Biochemist: The target is the flagellar assembly factor FliW from Paenibacillus: MIVETAQFGQIEVPDERIFSFEKGIPGFESHTRFAVIELQEGPFAYLQSLEDSHIALLITEPFMFYKDYEFDLPESVVEEMNIESDLMIRNIVTLNVKPEQCTINLLAPLVFNIANKRGRQVILHSSDYKSRHPLWPERESSSQIEGAGE

The starting minibinder is: QIIIIQEPDLLESFESKGYSEEEAFQLLFKIIDKRIELIVEYLKIGYETEEMYKSLENLYKELGVPYN

A model of the two together, with the target as the first chain:
């Protein structure tokens, strides 16, 4: 499929990378079709709206930053999305002026059903995850190791 | 949460300098690409360097955008 993007112009995106978000995404409820466009380096991709070439969300594989990231999907979500297997999990990244101020939304992952090409942002209400975690989790370890050398 | 690729403050700054909307988006994409490049570098080496900060600051200066 040819996708119009403000950033890259017209690009061809394989149909298996086009996802339907029936209820959109919070803040973009009128956008129901997105393409996943992987960047050449690193774990980042754009979730590009098919309805507006200027709307794209930066997303990433959360497991590259938070290796222990895990959650159970609510049963209602599993049923509504017809989930059986073959899920892809991505999380929205919020960039900031300074790289160390960038955040990842671990509270509300994007869940992609590969089999039926449905996508949904799912809020993990029963988890302790927050919508703004440092993208770079090593700050916890680094501050404890500061300069002591011992 | 204002979503990541769209930065109205930066777009307004570019437009106030006389850039067209489309030109403003292209300048914004340069900044976004640079920010992502630096995050990828952090993944590779595990810490920030002075060169990373200078590189981003230099781009902001070229584009006339405040760097804080």
């Amino acid at each position: 499929m040819i996708v119009e993007t403000a950033q890259f112009g017209q690009i061809e995106v394989p149909d298996e990378r086009i996802f339907s978000f029936e209820k959109g995404i919070p803040g973009f409820e009128s956008h129901t079709r997105f393409a996943v466009i992987e960047l050449q380096e690193g774990p980042f991709a754009y979730l590009q709206s098919l309805e507006d070439s200027h709307i794209a969300l930066l997303i990433t594989e959360p497991f590259m930053f938070y290796k222990d990231y895990e959650f159970d999907l609510p049963e209602s979500v599993v049923e509504e999305m017809n989930i059986e297997s073959d899920l892809m999990i991505r999380n929205i990244v919020t960039l900031n002026v300074k790289p160390e101020q960038c955040t990842i939304n671990l509270l509300a992952p994007l869940v992609f059903n590969i089999a039926n090409k449905r996508g949904r942002q799912v809020i993990l209400h029963s988890s302790d995850y927050k919508s703004r975690h440092p993208l770079w989790p090593e700050r916890e370890s680094s501050s404890q190791i500061e300069g002591a050398g011992e | 949460q204002i979503i990541i690729i769209q930065e109205p403050d930066l777009l307004e700054s570019f437009e106030s300098k006389g850039y067209s909307e489309e030109e403003a988006f292209q300048l914004l994409f340069k900044i976004i690409d640079k920010r992502i490049e630096l995050i990828v570098e952090y993944l590779k080496i595990g810490y920030e360097t002075e060169e990373m900060y200078k590189s981003l600051e230099n781009l902001y200066k070229e584009l006339g955008v405040p760097y804080n």

Structural biologist: All structures and binding changes here come from computational prediction, not measurement.

Biochemist: Is the binder's Y42Q+L43D harmful or helpful?

Structural biologist: Harmful, the prediction suggests. On binder helix 2, Y42 rests against target P99 and W136, and L43 against target P43, F65 and W136. Polar replacements probably suit this hydrophobic patch poorly, though the variant cannot be placed reliably.

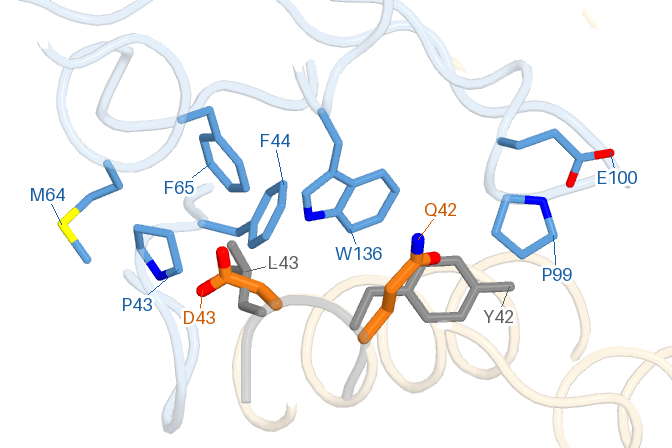
Y42Q+L43D near target P43, F65, P99 and W136, with old side chains gray, new ones orange and target residues blue. These views use one predicted model apiece and draw its polar contacts as dashes; only those that persist from model to model count as bonds in the text.

Biochemist: Which way does I4F+F29E shift affinity?

Structural biologist: Downward; predicted affinity drops. Binder loop residue I4 has no stable partner, whereas F29 covers target A6 and Q7. Losing that ring may be the cost, but the variant's position is uncertain.

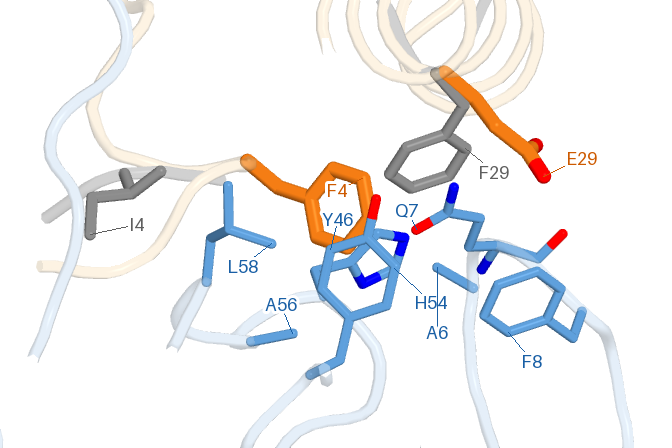
I4F+F29E, overlaid on the earlier pose, near target A6, Q7 and H54.

Biochemist: What happens to binding with F29E+I36W+K44H?

Structural biologist: It is predicted to fall sharply. Besides replacing F29, this changes binder I36, which touches target L39 and L58, and binder K44, which forms a salt bridge with target E41. No dependable complex emerges, and no single mutation can take the blame.

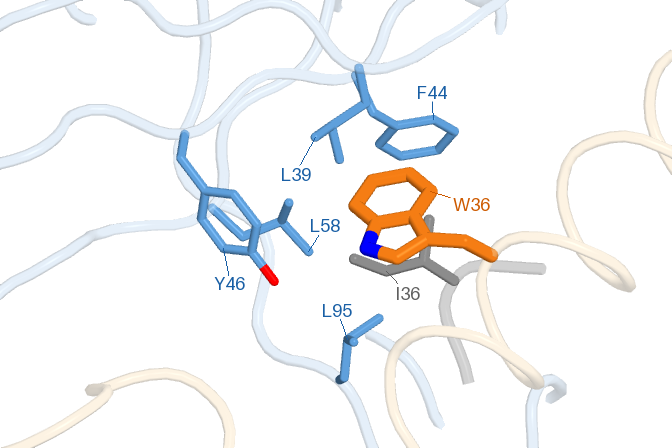
I36W among target L39, F44, Y46, L58 and L95.

Biochemist: I5D+F25E+Y42R would impair recognition of the target. True?

Structural biologist: Not true; predicted recognition improves greatly, making this the running best. Binder E25 hydrogen-bonds to target H54, where phenylalanine only packed. Binder R42 leaves target P99 but keeps W136 and adds a salt bridge to E140. Binder D5 gives up target A56 and L57 and just grazes T94. The new polar pairings may help, as may binder E48 no longer sitting near the like-charged target E100.

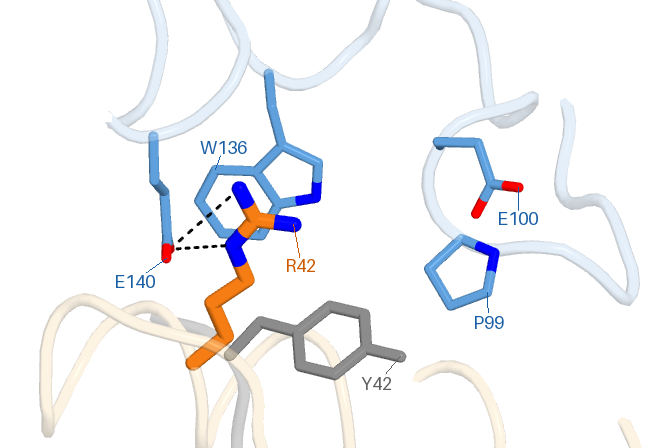
Y42R with target P99, E100, W136 and E140.

Biochemist: Is L43A harmful or helpful?

Structural biologist: Neither, by the prediction, so leucine stays. Alanine keeps target W136 but loses P43 and F65. New contacts elsewhere, including binder I2 with target L57, may compensate.

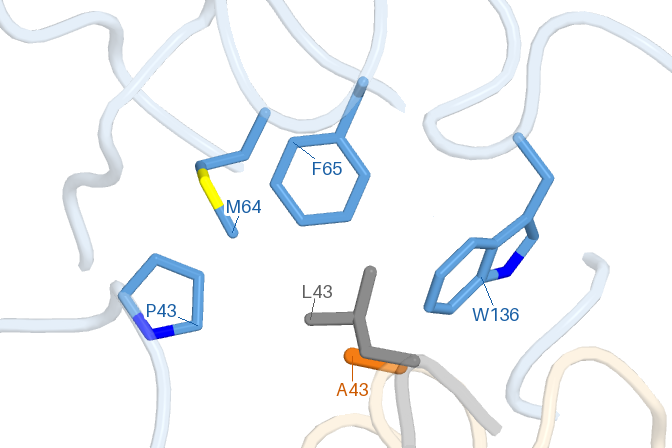
L43A beside target P43, M64, F65 and W136.

Biochemist: Predict how D33K+R42Y+I45S shifts affinity.

Structural biologist: Downward; affinity is expected to drop. Binder D33 loses its hydrogen bond to target Q7 on becoming lysine, and binder Y42 keeps target W136 without the E140 salt bridge. Position 45 has no lasting contact either way, so the lost polar links are plausible causes.

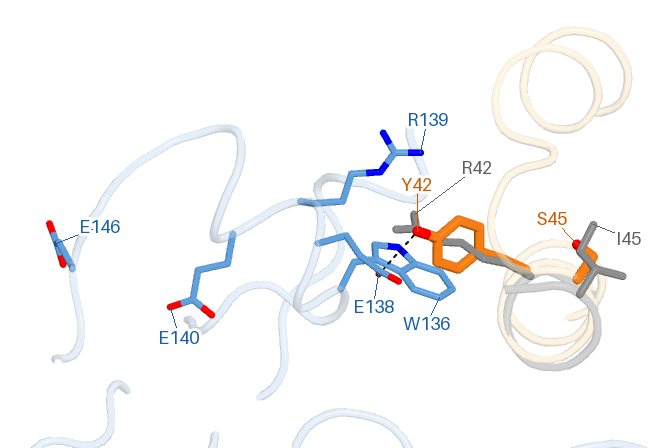
R42Y+I45S near target W136 and E140.

Biochemist: What happens to binding with L43Y+I45R?

Structural biologist: It likely stays put, in the model, and neither mutation is kept. Binder Y43 adds target G42 and M64 to leucine's partners, while binder R45 finds no regular partner. Broader contact at position 43 brings no evident benefit.

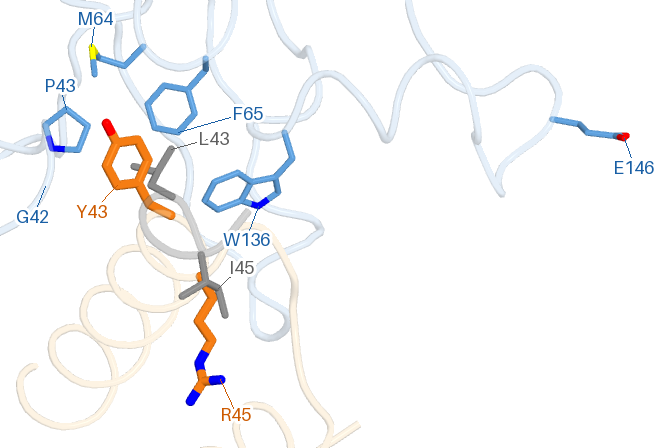
L43Y+I45R with target G42, P43, M64, F65 and W136.

Biochemist: Q1M+V40R+L56Y would impair recognition. True?

Structural biologist: True, and severely, in the prediction. Binder V40 fits against target E41, G42 and F44; arginine bonds to the G42 backbone but loses F44. A long, charged side chain may fit badly there. Binder M1 gains target H54 and binder Y56 bonds to the target V97 backbone, so added contacts alone guarantee nothing.

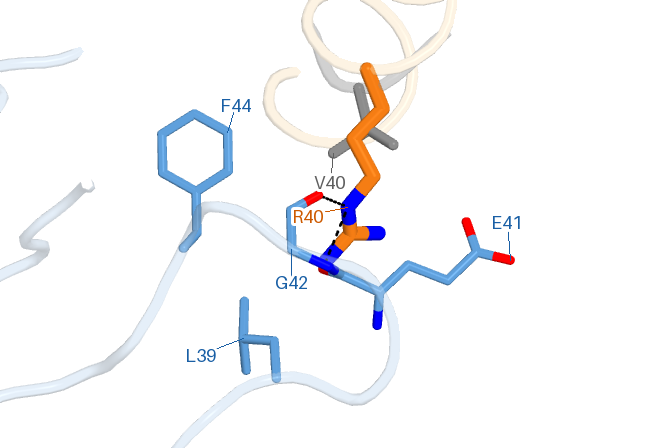
V40R beside target L39, E41, G42 and F44.

Biochemist: Is E48F harmful or helpful?

Structural biologist: Helpful, according to the model, and it joins the running best. Glutamate in this binder loop has no settled contact, whereas phenylalanine lies against target P99, E100 and W136. This step isolates one mutation, whose benefit probably comes from covering the proline and tryptophan rings with a nonpolar surface.

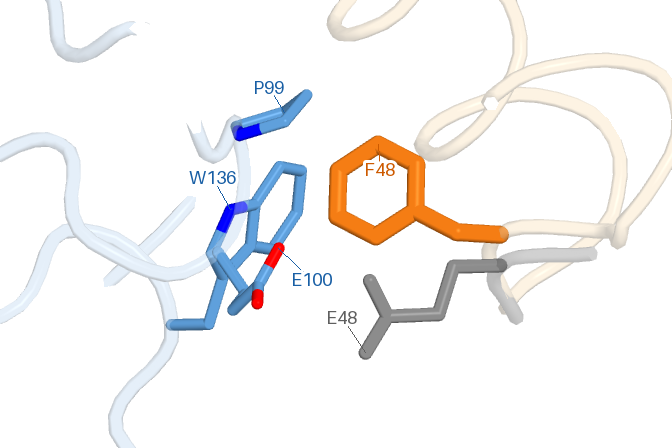
E48F with target P99, E100 and W136.

Biochemist: In which direction does Q26L+I36V+Y53N move affinity?

Structural biologist: Downward, as computed. Binder L26 cannot make glutamine's hydrogen bond to the target A6 backbone. The shorter V36 keeps target L58 and L95 but loses L39 and F44. On binder helix 3, N53 loses tyrosine's contacts with target P99 and E100. Any of these losses could matter.

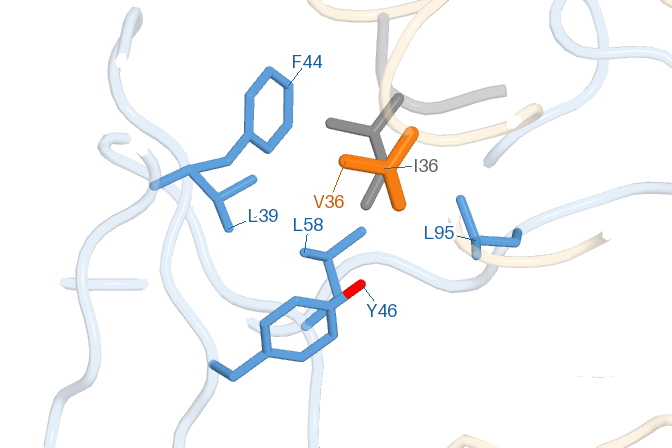
I36V among target L39, F44, L58 and L95.

Biochemist: What happens to binding with Q6N+R35K?

Structural biologist: It is expected to hold level, leaving the running best unchanged. Binder N6 still bonds to the target L95 backbone, though no longer to V93. Binder K35 keeps target N96 and trades V97 for L95. Both mutations preserve the side chain's character, which may explain the tolerance.

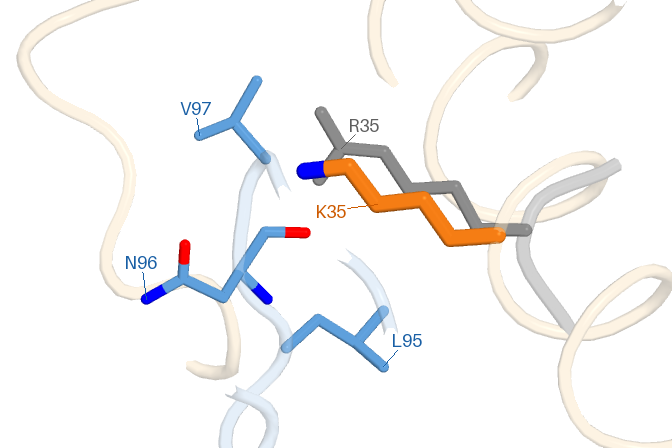
R35K beside target L95, N96 and V97.

Biochemist: I3W+I36Y would impair recognition. True?

Structural biologist: True; modelled recognition suffers greatly. Binder I3 lies against target Y46, A56 and L58, with a backbone bond to A56; tryptophan meets target L57 and I92 instead. Binder Y36 bonds to the target Q40 backbone but loses L58 and L95. The binder shifts, suggesting that the bulky rings do not fit the earlier arrangement.

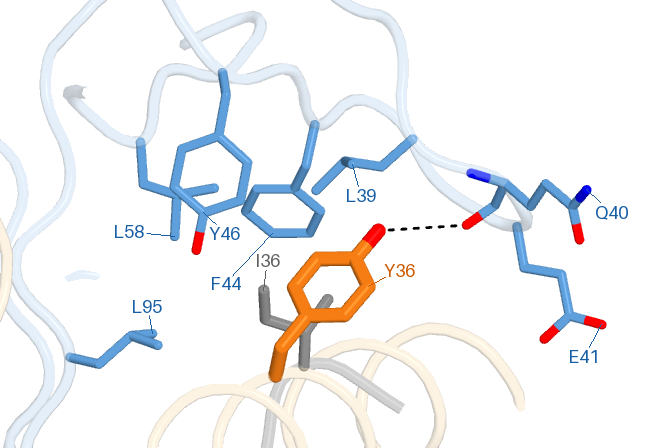
I36Y near target L39, Q40, F44, L58 and L95.

Biochemist: Is I2Y+F29V+Y67L harmful or helpful?

Structural biologist: Very harmful, the model suggests. Binder Y2 keeps target F28 and I55 but loses L57, binder V29 loses target A6, and binder L67 only brushes target V97. Thinner packing in separate places may add up.

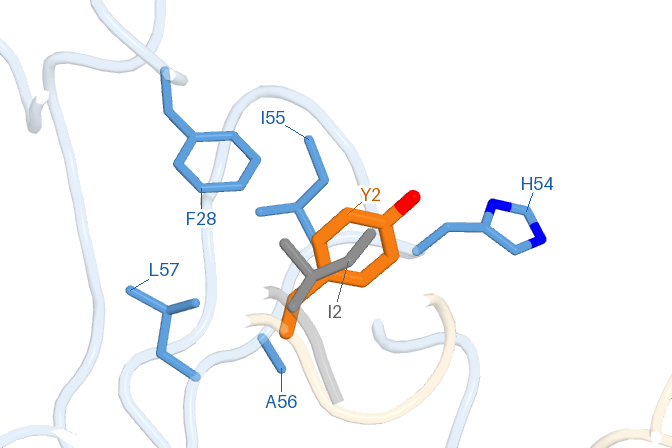
I2Y with target F28, I55 and L57.

Biochemist: Predict the direction of affinity for Q1G+Q6S+R42Y.

Structural biologist: Downward; computed affinity falls. Binder Q6 hydrogen-bonds to the target backbone at V93 and L95, and serine, perhaps too short, loses those bonds. That is a plausible cause, since binder position 1 is marginal either way and position 42 keeps target W136.

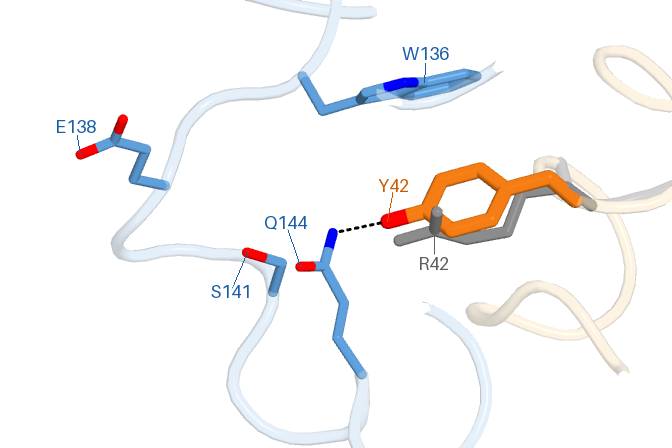
R42Y near target W136, E138, S141 and Q144.

Biochemist: What happens to binding with Q6D+F29N+R42Y?

Structural biologist: It is predicted to drop steeply. Replacing binder Q6 and F29 may cost both the bonds to the target backbone and the cover over target A6 and Q7. Without a trustworthy placement, the new contacts are unknown.

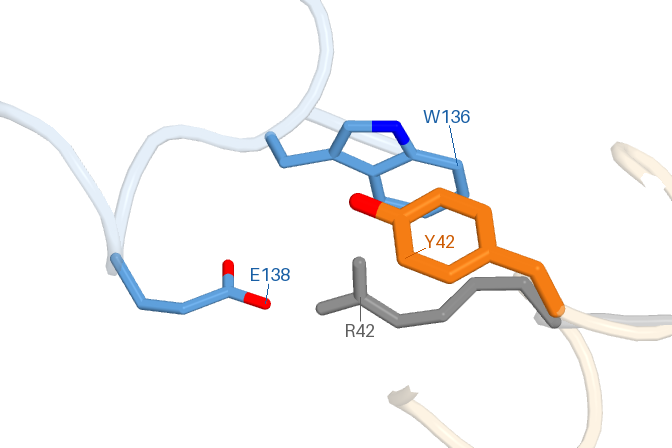
R42Y, overlaid on the earlier pose, near target W136 and E138.

Biochemist: R35I+R42Y would impair recognition. True?

Structural biologist: Not true; predicted recognition improves, and this becomes the running best. Binder R35 touches target N96 and V97, whereas isoleucine meets the hydrophobic L95. Binder Y42 keeps target W136. The binder also repositions: its I3 and I4 engage target L95, while its I2 releases target F28, I55 and L57. Nonpolar packing around L95 may explain the gain, though neither mutation is isolated.

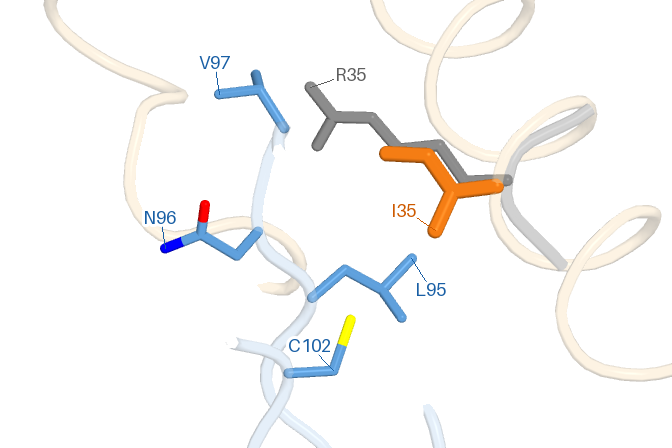
R35I with target L95, N96, V97 and C102.

Biochemist: Which design ranks best overall?

Structural biologist: That one, predicted to bind far better than the start. It carries I5D+F25E+R35I+E48F, with tyrosine back at position 42: QIIIDQEPDLLESFESKGYSEEEAEQLLFKIIDKIIELIVEYLKIGYFTEEMYKSLENLYKELGVPYN

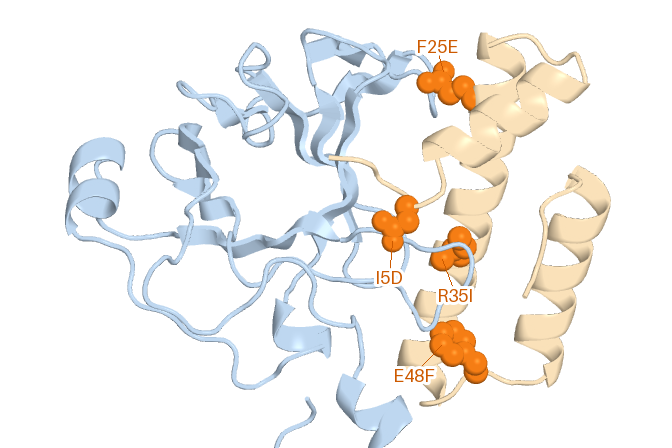
The whole final complex, target pale blue and binder pale orange, with side chains that differ from the start as orange spheres.

Biochemist: What does this target want from a binder?

Structural biologist: The predictions favor medium-sized hydrophobic side chains along binder helix 2: I35 against target L95, I36 against target L39, L58 and L95, and I39 and V40 against target F44. They also favor aromatic rings, with binder F29 over target A6 and Q7 and, most clearly, binder F48 over target P99 and W136.

Polar binder residues complete the modelled interface: E25 pairs with target H54, Q26 with target A6, D33 with target Q7, and K44 with target E41. The binder's opening loop follows target L95 to V97, using nonpolar I3 and I4 and hydrogen-bonding D5 and Q6, with D5 also pairing with target R132.

Binder position 42 accommodates tyrosine or arginine depending on context, and 43 accepts leucine, alanine or tyrosine. The predictions disfavor bulky rings at binder positions 3 and 36, arginine at 40, aspartate at 43 and losing the ring at 29, although each warning comes from combined mutations.